The surface this nanobody covered on its target, a cupin from Saprospirales, combined a long N-terminal stretch, a hydrophobic patch on the strands, and a short helix and loop near the C-terminus. The structures were all modeled, so read every effect on binding as a prediction rather than a measurement.

Target sequence: MHDTIKPTKAYWIDTETPWEPVAEGLDRQIMGFDDKIMLVKARFKTGAVGQLHKHYHSQVTYVESGEFEMTIGDDVRIIRKGDSYYIPPHEIHGCICRSPGILIDVFSPAREDFLGHEQLNLESWPAK

Starting nanobody: EVQLVESGGGLVQAGGSLRLSCVASGIDISSEILAWYRQPPGNERDWVATIGPHKIKYADSVKGRFTVSRDNAKNTLYLQMNSLEPEDTATYYCWDLVEPIWGQGTLVTVSS

Predicted complex (target, then binder):
Amino acid sequence: MHDTIKPTKAYWIDTETPWEPVAEGLDRQIMGFDDKIMLVKARFKTGAVGQLHKHYHSQVTYVESGEFEMTIGDDVRIIRKGDSYYIPPHEIHGCICRSPGILIDVFSPAREDFLGHEQLNLESWPAK
Amino acid sequence: EVQLVESGGGLVQAGGSLRLSCVASGIDISSEILAWYRQPPGNERDWVATIGPHKIKYADSVKGRFTVSRDNAKNTLYLQMNSLEPEDTATYYCWDLVEPIWGQGTLVTVSS
Repeated sequence: MHDTIKPTKAYWIDTETPWEPVAEGLDRQIMGFDDKIMLVKARFKTGAVGQLHKHYHSQVTYVESGEFEMTIGDDVRIIRKGDSYYIPPHEIHGCICRSPGILIDVFSPAREDFLGHEQLNLESWPAK
Repeated sequence: EVQLVESGGGLVQAGGSLRLSCVASGIDISSEILAWYRQPPGNERDWVATIGPHKIKYADSVKGRFTVSRDNAKNTLYLQMNSLEPEDTATYYCWDLVEPIWGQGTLVTVSS
């Protein structure tokens, strides 16, 4: 049995949960998980870039606030508060923040790379 | 019940070294995802480092100067801080990502 990710507590309080820097103008807040699912808040300043990359994790994202130019595969769209998107496994995606906001990312399975586990089957594309 | 207790803080001169300890009870740290955060006076908590089962990540401001380690036999997380600077002055906390609790913190003061 391969189970190296323990389930978290049930409740996660926004003001008590710390933010971790990811890149310039981008930080994240891990808000609960087990080996099957993980919720993360990604917070962007204007102009911040979610670098094009892919991963084997399925992803659904809800736009809590802000406006983003989202790229999924060859499809580029402006998304904003209240919108959502789905990223199937291995689909290349990234975004550019057009006005400050928060993306609520849900991954299945959990993003073990965020948790200091071995890096598995992850690729990022060069920016530019 | 899960508890984290930090210790090892104190007054140290710039350029000096200090080792902090975070003793855990109610959990087995050998498989935990743990982090160090620090809160400078009058400011919010800043991320310092995260230690998972296989990888350790550091904030750019401490990389090369701070080292995280764990001693599973003592159920203790360590933060070795070298080449300390006045901007490292803060209360240091350990935090458990799986059981999201904070310890009480230990104060580090770096004087010039």

Numbering runs sequentially along each chain, not by an antibody scheme. Each step mutated the reference, meaning the best design up to that point, and was compared with it.

The first step was I33V in CDR1, where the isoleucine rested against target L115. This one came out as probably tighter than the starting design and became the reference. Valine kept the same contact with a smaller side chain, so the contacts did not explain the predicted gain.

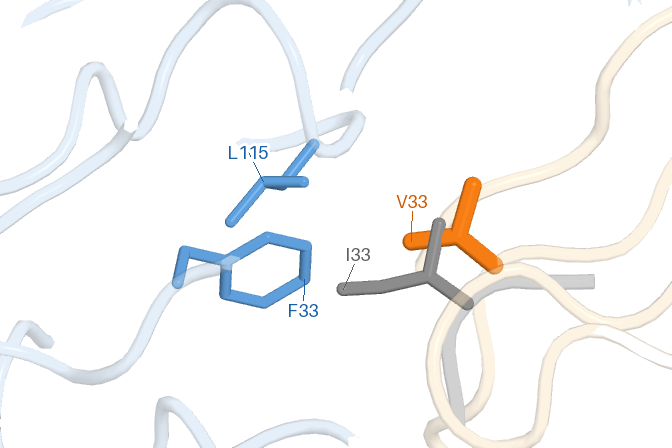
I33V near target F33 and L115, with the old side chain gray, the new one orange and target residues blue. Only one of the repeated predictions is pictured each time, with dashes for its possible hydrogen bonds; a bond that most other predictions lack is treated as absent in the text.

Next came T50Y in CDR2, where the threonine only grazed target E20. Here was the deal with this variant: it was predicted to bind far worse. No reliable pose emerged, though one plausible reading is that the site had no room for a ring.

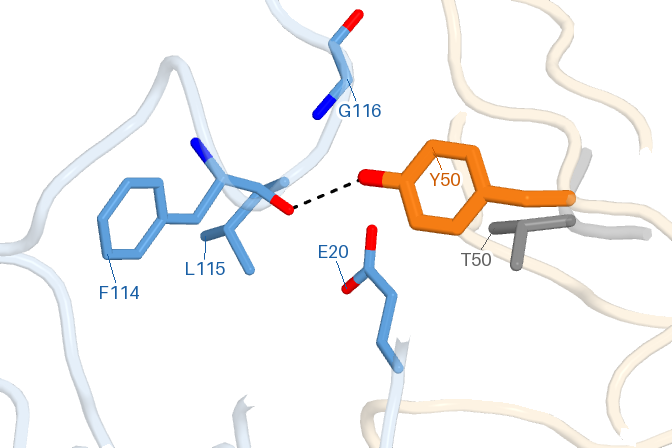
T50Y with target E20, F114, L115 and G116.

V33F replaced the binder's new valine, which sat against target L115. Its computed effect on binding was strongly unfavorable. The complex could not be modeled with confidence, leaving no contacts to explain the loss.

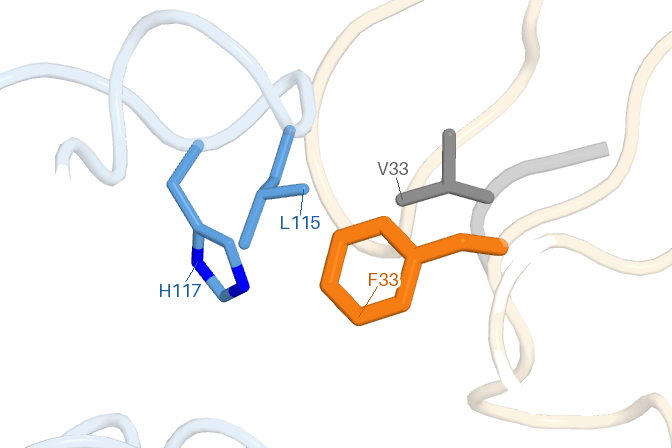
V33F beside target L115 and H117.

The next step paired V33Y with V98Y in CDR3. Binder V33 touched target L115, while V98 made a backbone-to-backbone hydrogen bond with target K9. The pair registered as probably tighter than the reference, and both were kept.

Binder Y33 held on to target L115 and hydrogen-bonded to target E20. Binder Y98 bonded to the backbone of target K6 and lay against target K6, P7, T8 and F33, while framework Y37 lost its bond to the target W19 backbone. Added packing and polar contacts likely helped, but neither mutation could be credited alone.

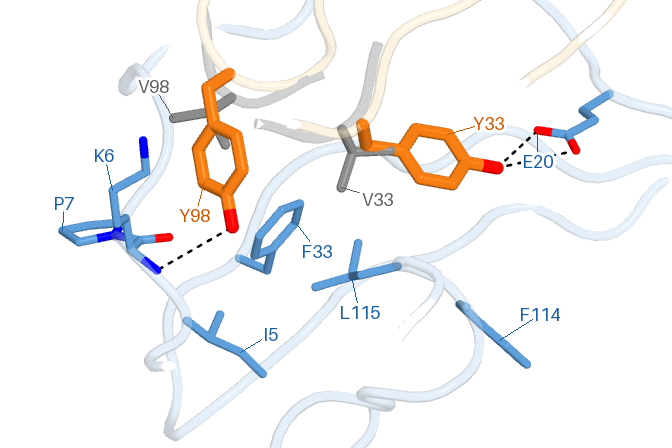
V33Y and V98Y among target K6, P7, E20, F33 and L115.

P53L and Y98F then went in together. CDR2's P53 leaned on target G116 and H117, and binder Y98 had the contacts just described. The upshot was much worse predicted binding. Leucine only skimmed target L115 and H117, while phenylalanine lost the target K6 hydrogen bond and P7 contact. Losing either the proline's rigidity or the tyrosine's hydroxyl could have been responsible.

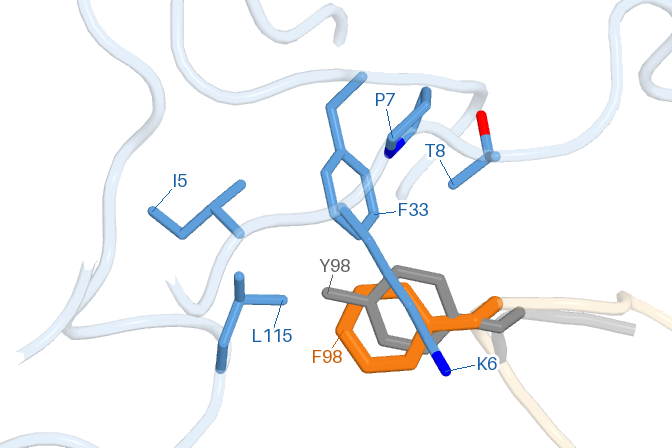
Y98F with target K6, P7, T8 and F33.

K55N changed a CDR2 lysine that lightly brushed target G116. The modeled effect was heavily unfavorable. Asparagine hydrogen-bonded to that glycine's backbone, and binder Y98 gained a backbone bond with target K9. However, binder Y33 lost its bond to target E20, and binder P53 came away from target G116 and H117. The pose apparently shifted, costing more than the new bonds returned.

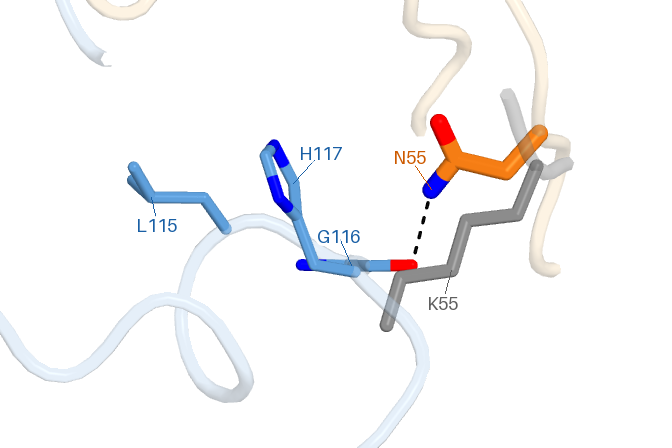
K55N near target L115, G116 and H117, with the old binder laid onto the new pose.

Y98L removed the binder tyrosine spanning target K6, P7, T8 and F33. It was flagged as probably far looser than the reference. Leucine made a backbone bond with target K9 but gave up the target K6 hydrogen bond and P7 contact, and binder Y33 switched from target E20 to H117. The tyrosine's reach and hydroxyl likely helped seat the loop.

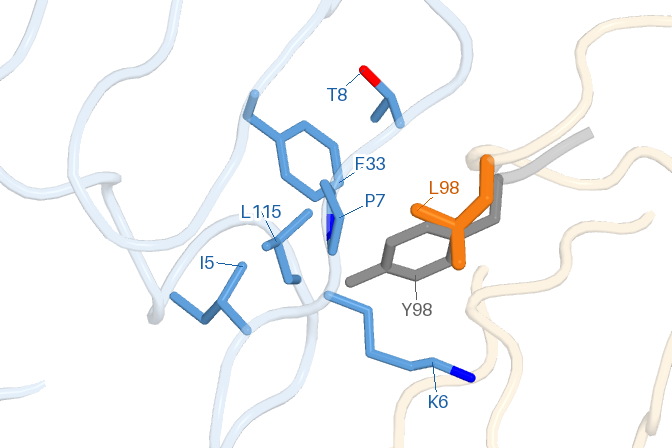
Y98L against target K6, P7, T8 and F33.

T50I replaced the CDR2 threonine, which by then hydrogen-bonded to target E20. This variant was expected to bind much worse. Isoleucine merely touched the glutamate, which lost its contact with binder W47 and its salt bridge with binder K57. Binder Y98 also left target P7. Putting a larger, greasy group beside a carboxylate probably disrupted the surrounding polar network.

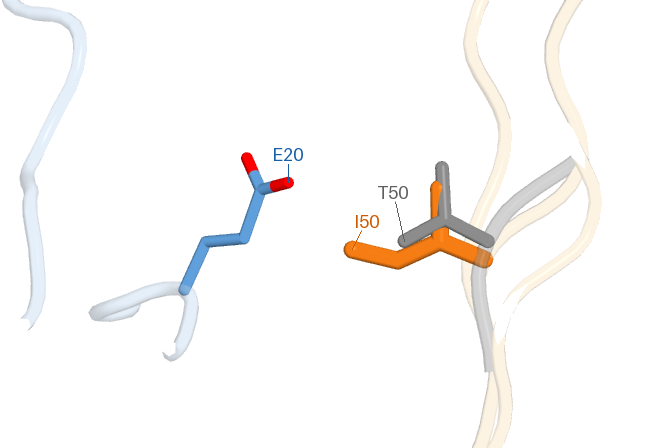
T50I next to target E20.

K55D and L97D introduced acids at a CDR2 position glancing off target G116 and a CDR3 position nestled against target W12, I30 and F33. Their predicted effect was sharply unfavorable, and no trustworthy pose was found. Burying aspartate in a hydrophobic patch was a reasonable suspect, although K55D could also have contributed.

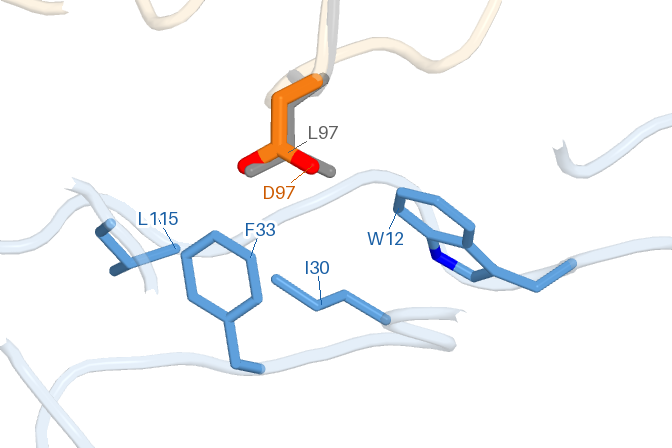
L97D near target W12, I30, F33 and L115, with the variant laid onto the earlier design's pose.

K57R swapped the CDR2 lysine that formed a salt bridge with target E20. It came out as probably tighter than the reference and was carried forward. Arginine preserved the bridge and added a hydrogen bond to the target P21 backbone, presumably because its broad guanidinium group could serve both partners.

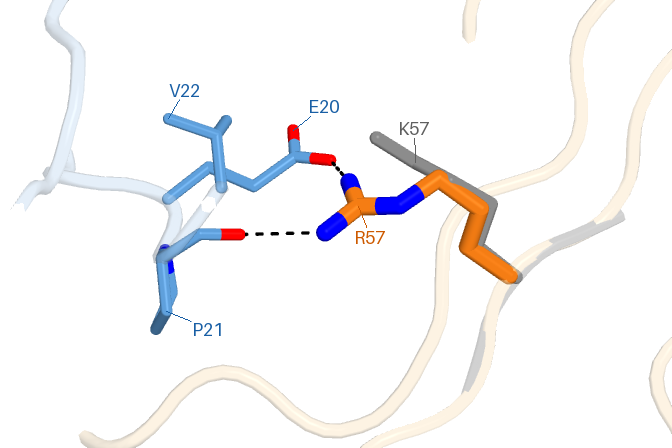
K57R with target E20, P21 and V22.

L97K put a positive charge where the binder's leucine met target W12, I30 and F33. The story here was worse predicted binding. Lysine formed a salt bridge with target E20 and still touched target I30 and F33, but left W12. Binder Y98 also lost target T8. Although binder Y33, Y37 and R57 gained contacts, these seemingly could not pay for a charge on the hydrophobic patch.

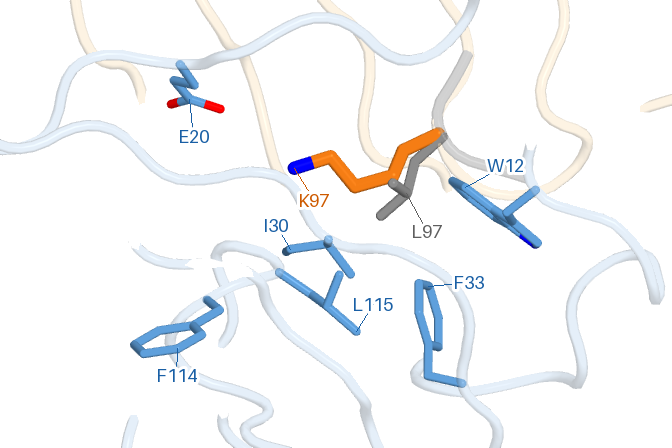
L97K among target W12, E20, I30 and F33.

R57E reversed the charge of the binder arginine that engaged target E20 and the P21 backbone. The computed effect was very unfavorable. Both interactions vanished, and the new glutamate sat near target E20, making repulsion a likely cause.

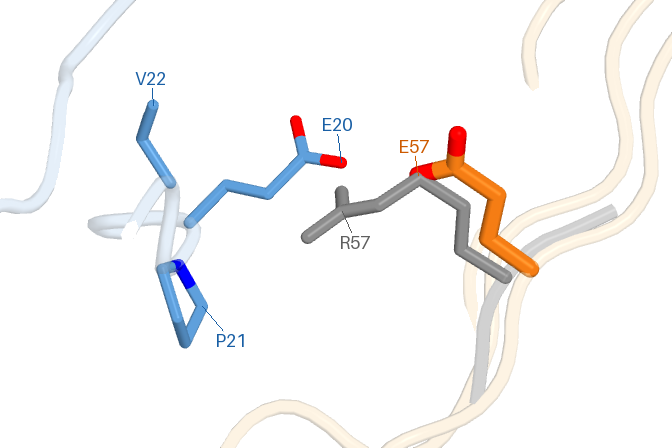
R57E beside target E20, P21 and V22.

P100Q changed a CDR3 proline resting on target W12. It was flagged as probably tighter and became the new reference. Glutamine kept that contact and hydrogen-bonded to the target Y11 backbone, which may explain the gain. In the framework, Y37 regained its bond to the target W19 backbone, while W102 lost its bond to the target E16 backbone.

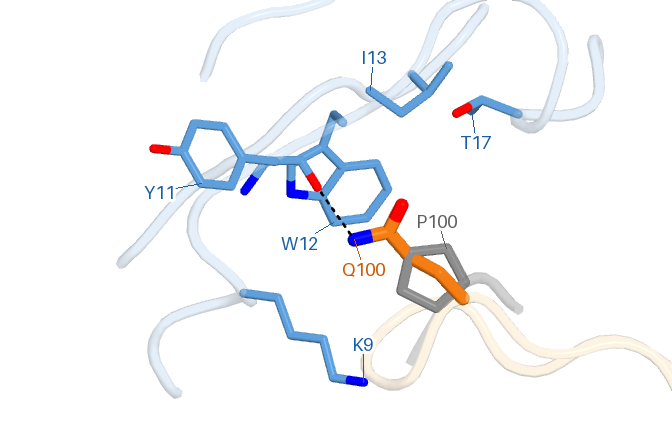
P100Q with target K9, Y11 and W12.

Y33K and H54K were tried together. Binder Y33 bonded to target E20 and touched L115. CDR2's H54 contacted target D3, H117 and E118, with hydrogen bonds to D3 and the G116 backbone. As for this variant, it was predicted to bind better, and both mutations stayed.

Binder K33 formed a salt bridge with target E20, bonded to the target F114 backbone and still touched L115. Binder K54 let go of target D3 but retained its other partners. The extra charge may have suited this acidic neighborhood, though the step did not separate the mutations.

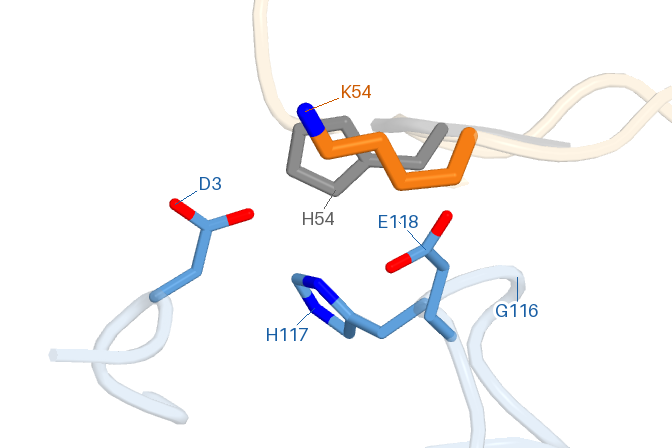
H54K near target D3, G116, H117 and E118.

E32N neutralized the CDR1 glutamate that paired with target K6. Its modeled effect on binding was roughly nil, so the reference stood. Asparagine hardly reached the lysine, suggesting that the salt bridge had contributed little.

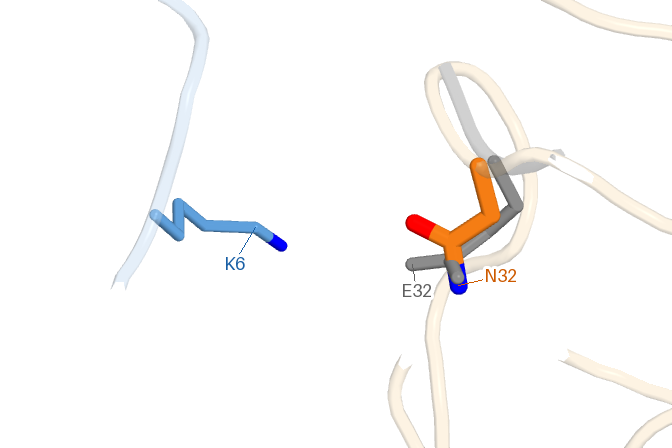
E32N next to target K6.

K33M replaced the binder lysine contacting target E20, F114 and L115. It was probably indistinguishable from the reference in predicted binding, and lysine stayed. Methionine lay against target F114 and L115 without the polar bonds, and binder Y98 lost its hydrogen bond to target K6. Hydrophobic contact may have compensated, so neither that bond nor this salt bridge looked indispensable.

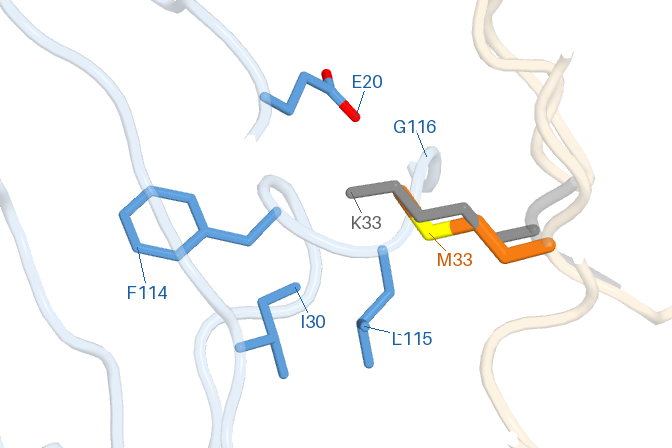
K33M among target E20, I30, F114 and L115.

The best design overall carried I33K, H54K, K57R, V98Y and P100Q relative to the start. It had a confidently modeled interface and was predicted to bind far better than the starting nanobody.

Final sequence: EVQLVESGGGLVQAGGSLRLSCVASGIDISSEKLAWYRQPPGNERDWVATIGPKKIRYADSVKGRFTVSRDNAKNTLYLQMNSLEPEDTATYYCWDLYEQIWGQGTLVTVSS

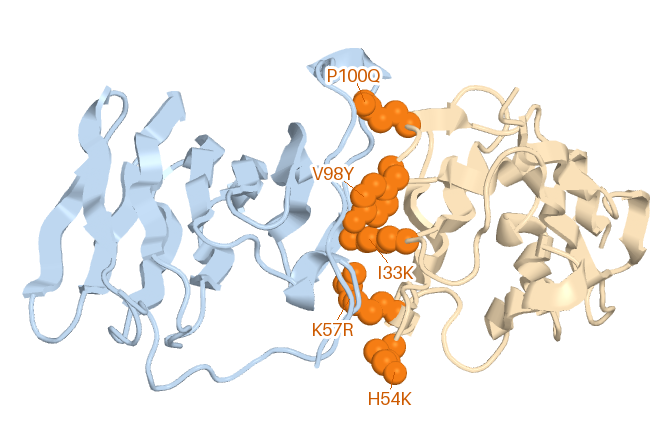
The final complex, with the target pale blue, the binder pale orange and side chains that differ from the start as orange spheres.

For this target, the predictions favored polar and positive partners around target E20, particularly a small hydrogen-bonding threonine at binder position 50 and arginine at 57. In CDR3 they favored leucine at 97 on target W12, I30 and F33, tyrosine at 98 along target K6 and T8, and glutamine at 100 reaching the target Y11 backbone. Binder P53, K54 and K55 covered the target's G116 to E118 loop, while binder Y37, W47, W95 and W102 lay over the target's P18 to P21 stretch.

Binder position 33, beside target L115, followed no simple size rule: valine beat isoleucine, lysine and methionine were comparable, and tyrosine worked within a pair, yet phenylalanine alone fared badly. The predictions also argued against bulkier residues at binder position 50, asparagine at 55, an acid at 57, a charge at 97 and leucine at 98. A new hydrogen bond or salt bridge was no guarantee of better predicted binding when existing packing was lost along the way.